The surface that the nanobody came to cover on its target, a DUF3870 domain-containing protein from Fusobacteriaceae, was mostly helical, bordered by a loop and a little strand. It mixed hydrophobic side chains with polar and charged ones. Structures and outcomes alike were computed, so every effect on binding described here is a prediction that no experiment has checked.

The target sequence, possibly a single domain of the protein, was: MGKSVLVTGYSKVPAKTSAADIYSVMGICMEIDVESGYILEADCTLVTELSKNYVIGLLKGENINDIAALEEKFRKGYQGSAKKALVTGMKICHDRYLKALQNRKALEEETI

The starting nanobody, 112 residues long, was: EVQLVESGGGLVQAGGSLRLSCVASGITFEDNILAWYRQPPGNERDWVATIGESVAAYADSVKGRFTVSRDNAKNTLYLQMNSLEPEDTATYYCWDIDNNIWGQGTLVTVSS

Predicted starting complex, target first:
């Protein structure tokens, strides 16, 4: 247990309720094997199952640390208006993965 | 103005070592996520290593042989390459992922 981490890359807080403006959130969620960086599972905030499954297919099995390969897959394959937001969410996931890896190594060094 | 300049490439025998450097000018690396990529002759760019603030990740093909490091005081990213193999022959690029700036590359040739 514990060899994976769940990271999220959302650009805005989803909200909303009665009185205020609604902010749309576009993003990606990934379960990543911490040691290797391979993406085990992914999801995104796209609405249709076809588009969600397509984006999941671009990500699953790839290495989050090879961000250039992932960007290229989006550039070639995803021609929707959400492309920039999804790429941004993916880069946030990468940053959070690296921070999670750093925190895990720091915790492993603690001795009580 | 803003540029990354790699150096340290050259011709080396199999089993040898090289240390690549990538110096930024016009910007500072700070906490940016940085990476090394390589492009073998006639092939696409392949991911080599990525480094965040203090933690690094490596492609399977270079684990145990290559070490990425950074010295923010010198605004420099390093790649120490040991136990070089002919398959490591490529042009090596550094990339500041957060600013999306690539270096111009340094050629490494490993002879058998």
């Amino acid at each position: 247990m514990g060899k994976s981490v769940l990271v999220t890359g959302y650009s805005k807080v989803p909200a909303k309720t009665s009185a205020a403006d609604i902010y749309s959130v576009m993003g990606i969620c990934m379960e990543i094997d911490v040691e290797s960086g391979y993406i085990l599972e992914a999801d995104c905030t796209l609405v249709t199952e076809l588009s969600k499954n397509y984006v999941i297919g671009l990500l699953k099995g790839e290495n989050i640390n090879d961000i250039a390969a992932l960007e290229e897959k989006f550039r070639k394959g995803y021609q929707g208006s959400a492309k920039k937001a999804l790429v941004t969410g993916m880069k946030i996931c990468h940053d959070r993965y690296l921070k999670a890896l750093q925190n895990r190594k720091a915790l492993e060094e603690e001795t009580i | 103005e803003v540029q990354l300049v790699e150096s340290g490439g050259g011709l080396v025998q199999a089993g040898g070592s090289l240390r690549l450097s990538c110096v930024a000018s016009g910007i500072t690396f700070e906490d940016n996520i940085l990476a090394w990529y390589r492009q073998p002759p006639g092939n696409e760019r392949d991911w080599v290593a990525t480094i965040g603030e203090s933690v690094a990740a490596y492609a399977d093909s270079v684990k145990g042989r290559f070490t990425v490091s950074r010295d923010n005081a010198k605004n420099t990213l390093y790649l120490q390459m040991n136990s070089l193999e002919p398959e490591d022959t490529a042009t090596y690029y550094c990339w500041d992922i957060d600013n999306n700036i690539w270096g111009q590359g340094t050629l490494v040739t490993v002879s058998s």

Residues are numbered sequentially along each chain, not by an antibody scheme. Substitutions were always in the binder, and each candidate was compared with the parent sequence, the best design up to that point. The first parent had no reliably predicted position on the target.

With Thr50→Ser/Gly52→Met/Val55→Ile/Trp95→Lys, computed binding went down. The first three substitutions lay in CDR2 and the fourth in CDR3, the loops that commonly supply much of a nanobody's interface. Neither parent nor candidate could be placed with confidence, so no contact explained the drop.

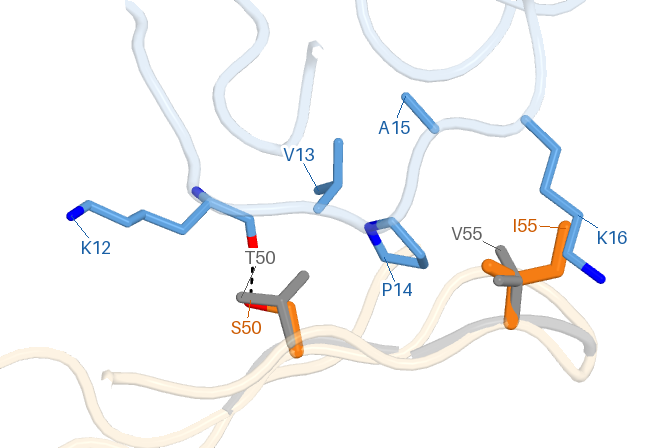
Val55→Ile and Thr50→Ser near target Lys12 to Lys16, with the old binder laid onto the new pose, old side chains in gray, new ones in orange and target residues in blue. Only one of the repeated predictions is pictured each time, with dashes for its possible hydrogen bonds; some don't hold up in repeat predictions, and the text doesn't count them.

Gly52→Tyr alone was expected to give a weaker binder. It put a large aromatic ring where CDR2 had had no side chain, but the placement remained uncertain and offered no explanation.

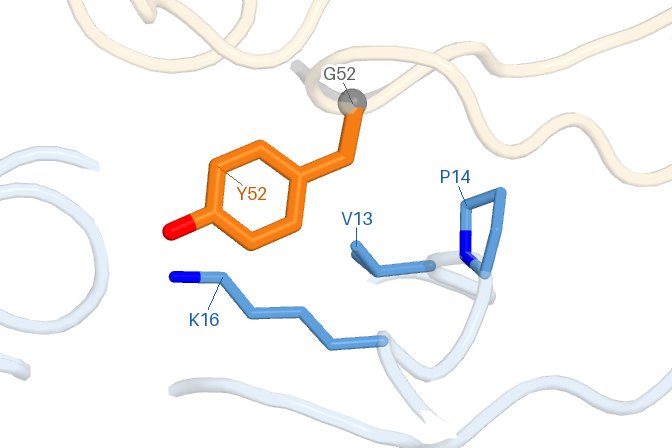
Gly52→Tyr near target Val13, Pro14 and Lys16, with the old binder laid onto the new pose.

Predicted affinity fell with Ala56→Gln. This longer, polar side chain in CDR2 also left the binder without a trustworthy pose, and the starting sequence remained the parent.

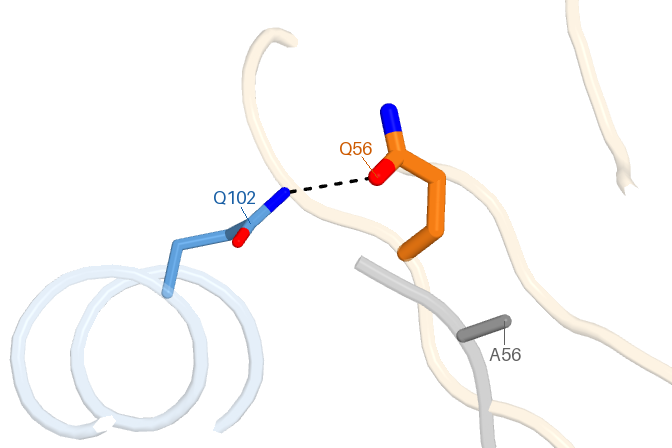
Ala56→Gln with target Gln102.

Trp95→Val raised computed binding and became the parent sequence. The binder now had a credible placement, although the small CDR3 valine made no consistent contact with the target. Any benefit was presumably indirect, perhaps through how the loop sat.

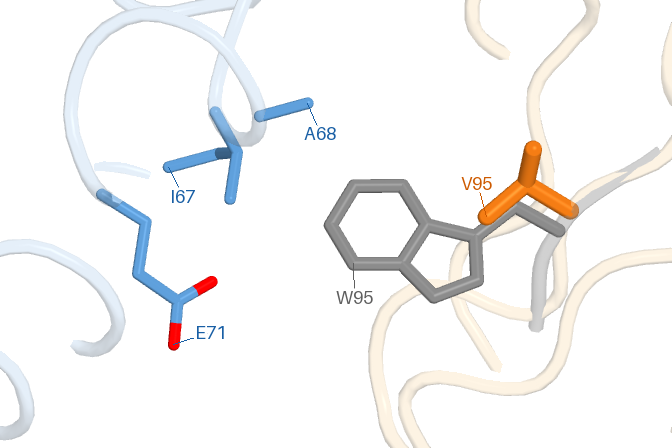
Trp95→Val with target Ile67, Ala68 and Glu71.

The candidate Gly52→Tyr/Asp98→Thr/Asn100→Asp was expected to be a stronger binder, and all three substitutions were carried forward. Gly52 had only grazed target Leu98, whereas Tyr52 lay against Leu98 and Lys99, whose aliphatic carbons suit an aromatic ring. Binder Glu53 gained a hydrogen bond to target Gln102 as Ser54 lost one, and Val55 left target Leu98. In CDR3, position 98 stayed free of lasting contacts, while Asp100 came near the like-charged target Glu71. The tyrosine was a plausible contributor, but it was not isolated here and had lowered predicted affinity in the starting sequence.

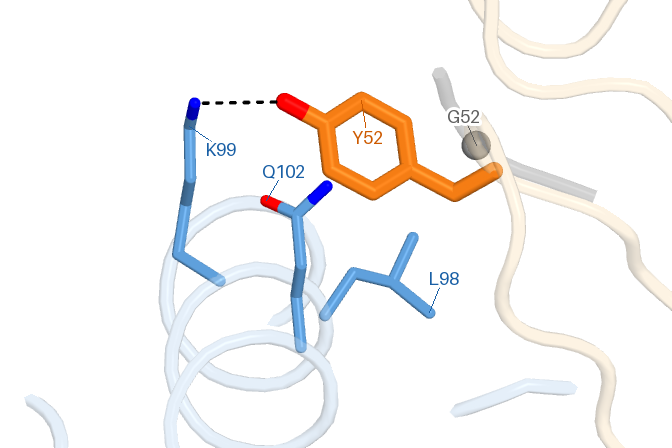
Gly52→Tyr with target Leu98, Lys99 and Gln102.

Predicted affinity fell sharply with Tyr52→Arg/Ala57→Ser/Ile97→Val, and the pose became unreliable. In the parent, Tyr52 had covered target Leu98 and Lys99, Ala57 had brushed Asn65, and Ile97 had rested on Ile67. Arginine may have been unwelcome beside a lysine, and valine may have been too short, but their effects could not be separated.

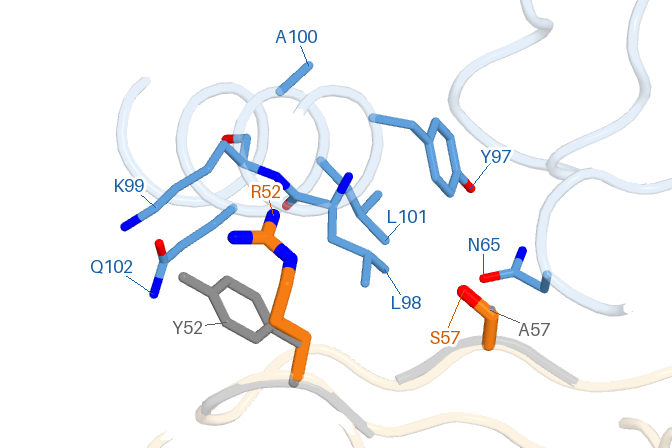
Tyr52→Arg and Ala57→Ser with target Asn65 and Tyr97 to Gln102, the variant laid onto the earlier design's pose.

Thr50→Val/Tyr52→Asp/Val55→Ala/Ala57→Ser was expected to be a much weaker binder. Binder Thr50 and Ala57 had only skimmed target Asn65, but Tyr52 had leaned on Leu98 and Lys99, and Val55 on Leu101, Gln102 and Lys105. Shrinking both of these removed nonpolar surface facing the helix, a likely reason why no dependable pose remained.

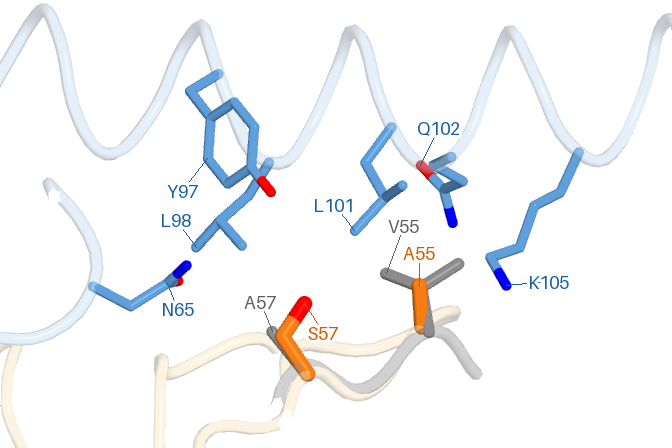
Val55→Ala and Ala57→Ser with target Asn65, Tyr97, Leu98, Leu101, Gln102 and Lys105, the variant laid onto the earlier design's pose.

Val95→Trp, a return to the original residue, raised predicted affinity and entered the parent sequence. Where valine had made no lasting contact, the broad indole reached the hydrophobic target Ile67 and Ala68. Binder Ser54 gained backbone and side-chain hydrogen bonds to target Gln102 and settled against Lys105. Meanwhile, binder Ile33 left target His94, binder Trp102 left Ala68, and Glu53 lost its hydrogen bond to Gln102. Tryptophan's value thus seemed to depend on the substitutions adopted since its removal.

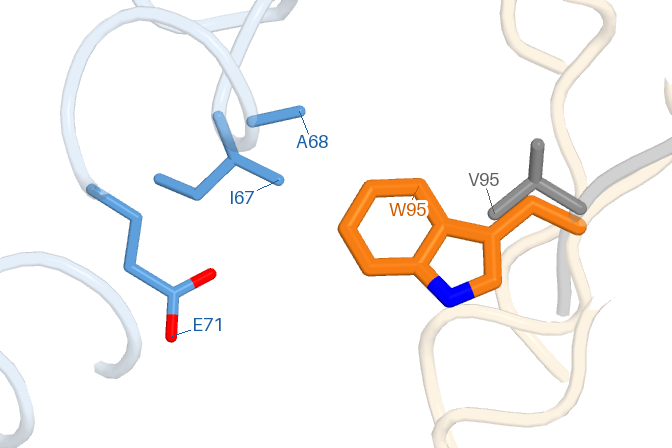
Val95→Trp with target Ile67, Ala68 and Glu71.

Computed binding went down steeply with Ala57→Asn. The asparagine made fuller contact with target Asn65 than alanine had, but binder Ser54 no longer nestled against target Lys105. These small shifts did not readily account for so large a drop.

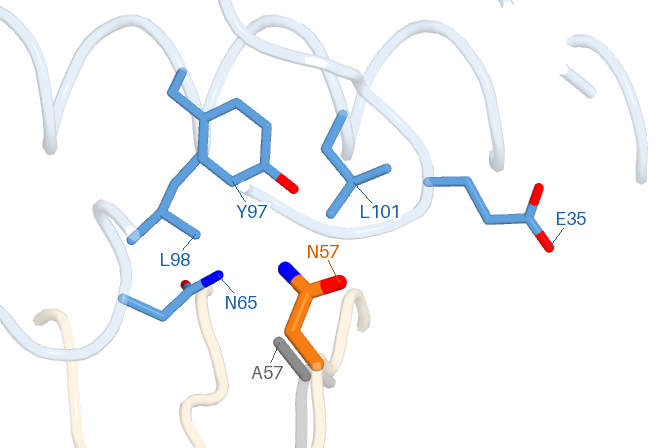
Ala57→Asn with target Glu35, Asn65, Tyr97, Leu98 and Leu101.

Ile33→Leu/Tyr52→Phe/Ser54→Pro/Ile97→Leu brought a large fall in predicted affinity, and the binder could no longer be placed reliably. Ile33 in CDR1 had touched target Leu98, Tyr52 had spanned Leu98, Lys99 and Gln102, and Ile97 had met Ile67. Their replacements were chemically mild. Ser54, however, had hydrogen-bonded to target Gln102 and Lys105 through both backbone and side chain. Proline lacks a hydroxyl and a backbone NH, making it a reasonable but unproven suspect.

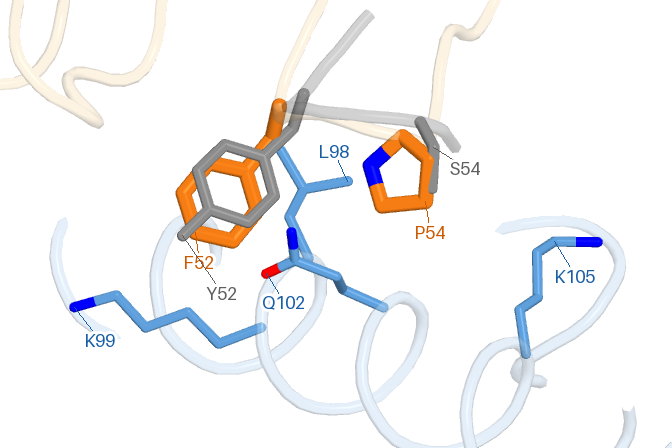
Tyr52→Phe and Ser54→Pro with target Leu98, Lys99, Gln102 and Lys105.

For Ile33→Val/Glu53→Leu/Ser54→Glu/Val55→Glu, computed binding dropped far below the parent's, with no credible pose. The candidate shortened the side chain touching target Leu98 and replaced Glu53, which had lain against Gln102. It also removed the hydrogen-bonding serine and put a charge where Val55 had met target Leu101, Gln102 and Lys105. Glutamates might look attractive near a lysine, but this stretch may have needed compact, uncharged residues.

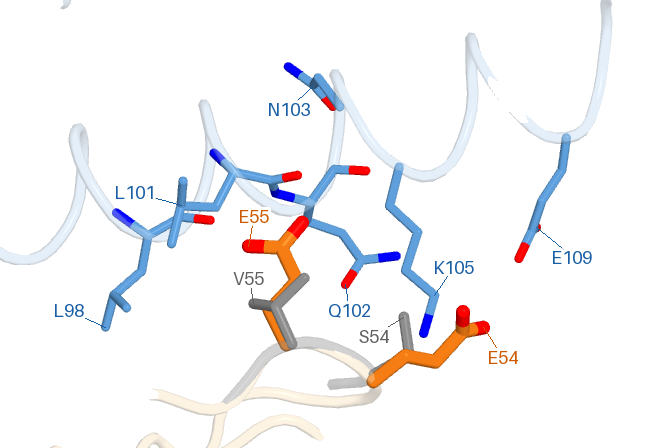
Val55→Glu and Ser54→Glu with target Leu98, Leu101, Gln102, Asn103, Lys105 and Glu109, the variant laid onto the earlier design's pose.

Ala56→Lys left predicted affinity essentially unchanged and was not adopted. Neither residue engaged the target consistently, which suggested room for a long side chain. Binder Ser54 and Val55 lost their packing against target Lys105 at no evident cost.

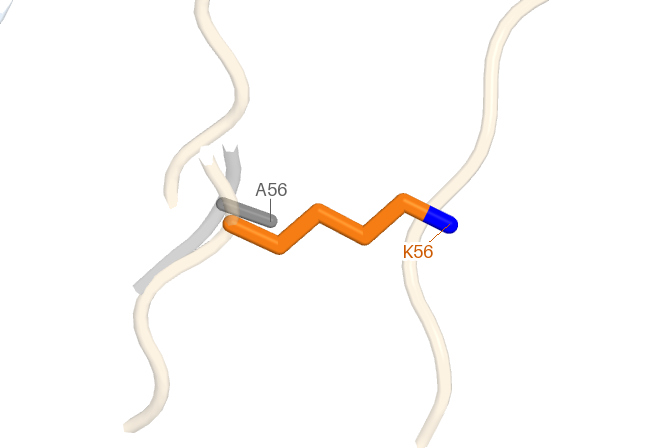
Ala56→Lys, with no target residue close enough to be drawn.

Thr50→Ile was expected to make a far weaker binder. The threonine had only lightly touched target Asn65 and Leu98, yet this single substitution left the pose uncertain. Isoleucine is bulkier and has no hydroxyl, so either crowding or lost polarity could have been responsible. Light contact was no guarantee that a position was free to vary.

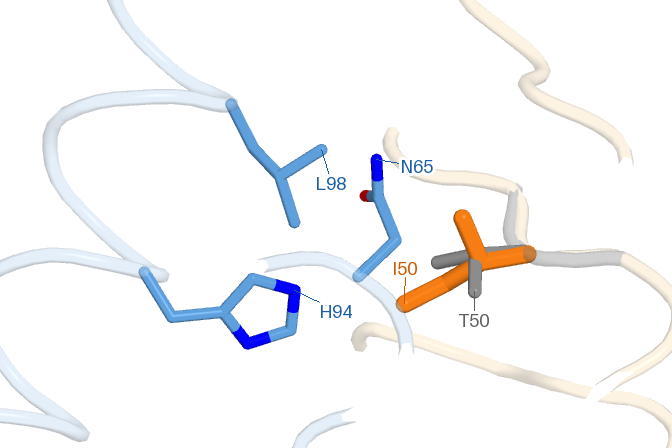
Thr50→Ile with target Asn65, His94 and Leu98, the variant laid onto the earlier design's pose.

Computed binding went up with Phe29→Ile/Asp31→Gly/Ala56→Lys/Ala57→Asn, and this candidate became the parent sequence. Asn57 now lay against target Asn65 and hydrogen-bonded to it, a natural pairing of amides that alanine could not offer. Binder Ile97 moved from target Ile67 to His94, Trp47 left Asn63, and Val55 left Lys105. Positions 29, 31 and 56 had no persistent target contacts before or after. Since Asn57 alone had been strongly unfavorable and Lys56 alone neutral, the gain apparently depended on the combination, perhaps with the CDR1 substitutions adjusting how the loops sat.

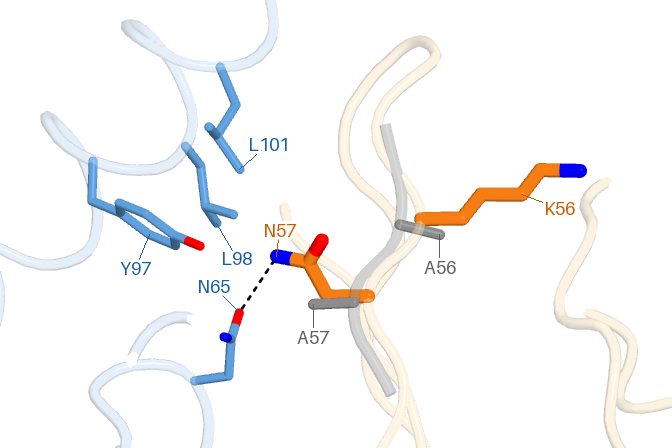
Ala57→Asn and Ala56→Lys with target Asn65, Tyr97, Leu98 and Leu101.

With Tyr52→Lys, predicted affinity fell a long way and the placement became doubtful. A ring that had spread over target Leu98, Lys99 and Gln102 gave way to a narrow, flexible chain with a positive charge. Lost packing would fit both this result and the earlier candidates carrying arginine or aspartate here, and repulsion from Lys99 may have added to it.

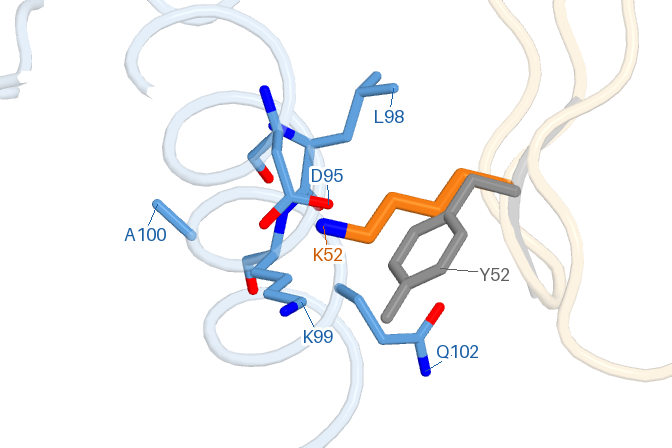
Tyr52→Lys with target Asp95, Leu98, Lys99, Ala100 and Gln102, the variant laid onto the earlier design's pose.

The candidate Thr50→Val/Glu53→Tyr/Asn57→Leu/Trp95→Leu was expected to be a much weaker binder and had no convincing pose. In the parent, Thr50 had rested on target Leu98, Glu53 on Gln102, and Trp95 on Ile67 and Ala68, while Asn57 had hydrogen-bonded to Asn65. Leucine could neither make that bond nor match the indole's breadth, though no single substitution could be blamed.

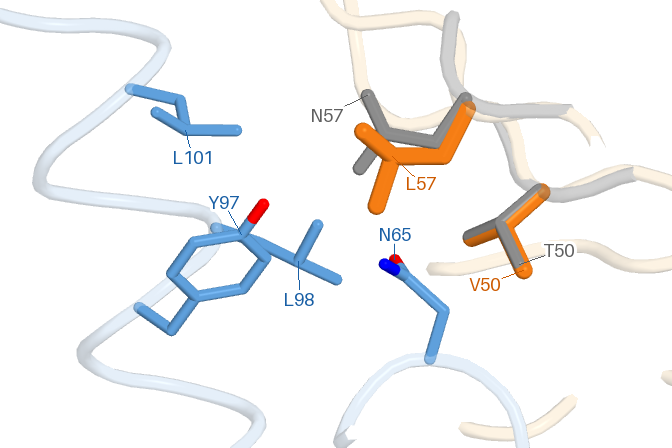
Asn57→Leu and Thr50→Val with target Asn65, Tyr97, Leu98 and Leu101, the variant laid onto the earlier design's pose.

The best design overall therefore carried Phe29→Ile/Asp31→Gly/Gly52→Tyr/Ala56→Lys/Ala57→Asn/Asp98→Thr/Asn100→Asp, with the original Trp95 restored. It had a confidently modelled interface and was expected to be a far stronger binder than the start.

Its sequence was: EVQLVESGGGLVQAGGSLRLSCVASGITIEGNILAWYRQPPGNERDWVATIYESVKNYADSVKGRFTVSRDNAKNTLYLQMNSLEPEDTATYYCWDITNDIWGQGTLVTVSS

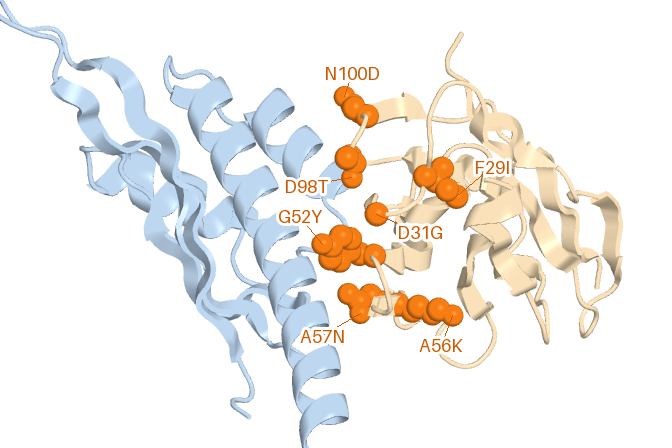
The whole final complex, with the target in pale blue, the binder in pale orange and side chains that differ from the start as orange spheres.

The predictions favored a binder that covered two neighboring parts of this target. On the helix, target Leu98 was surrounded by binder Ile33, Thr50 and Tyr52, with Ile33 also reaching Asp95 and Ile97 meeting His94. The preferred arrangement had a small polar threonine at 50, a broad tyrosine at 52, Glu53 against target Gln102, a serine at 54 hydrogen-bonding to Gln102 and Lys105, and a compact hydrophobic valine at 55 against Leu101.

Around the target's loop, the predictions favored a large aromatic at binder position 95 over Ile67 and Ala68, once the other loop substitutions were in place. An asparagine at 57 paired with target Asn65, but was favored only with its accompanying substitutions. Framework residues, never varied, completed the interface. Tyr37 hydrogen-bonded to target Asp66 and the backbone of Ile67 and Ala68, Trp47 lay against Asn65 and Asp66, and Asp60 hydrogen-bonded to target Tyr38.

The clearest things to avoid, according to the predictions, were isoleucine at 50 and lysine at 52. Other charges at 52, proline or glutamate at 54, and alanine or glutamate at 55 also looked unfavorable, though they were tried only alongside other substitutions.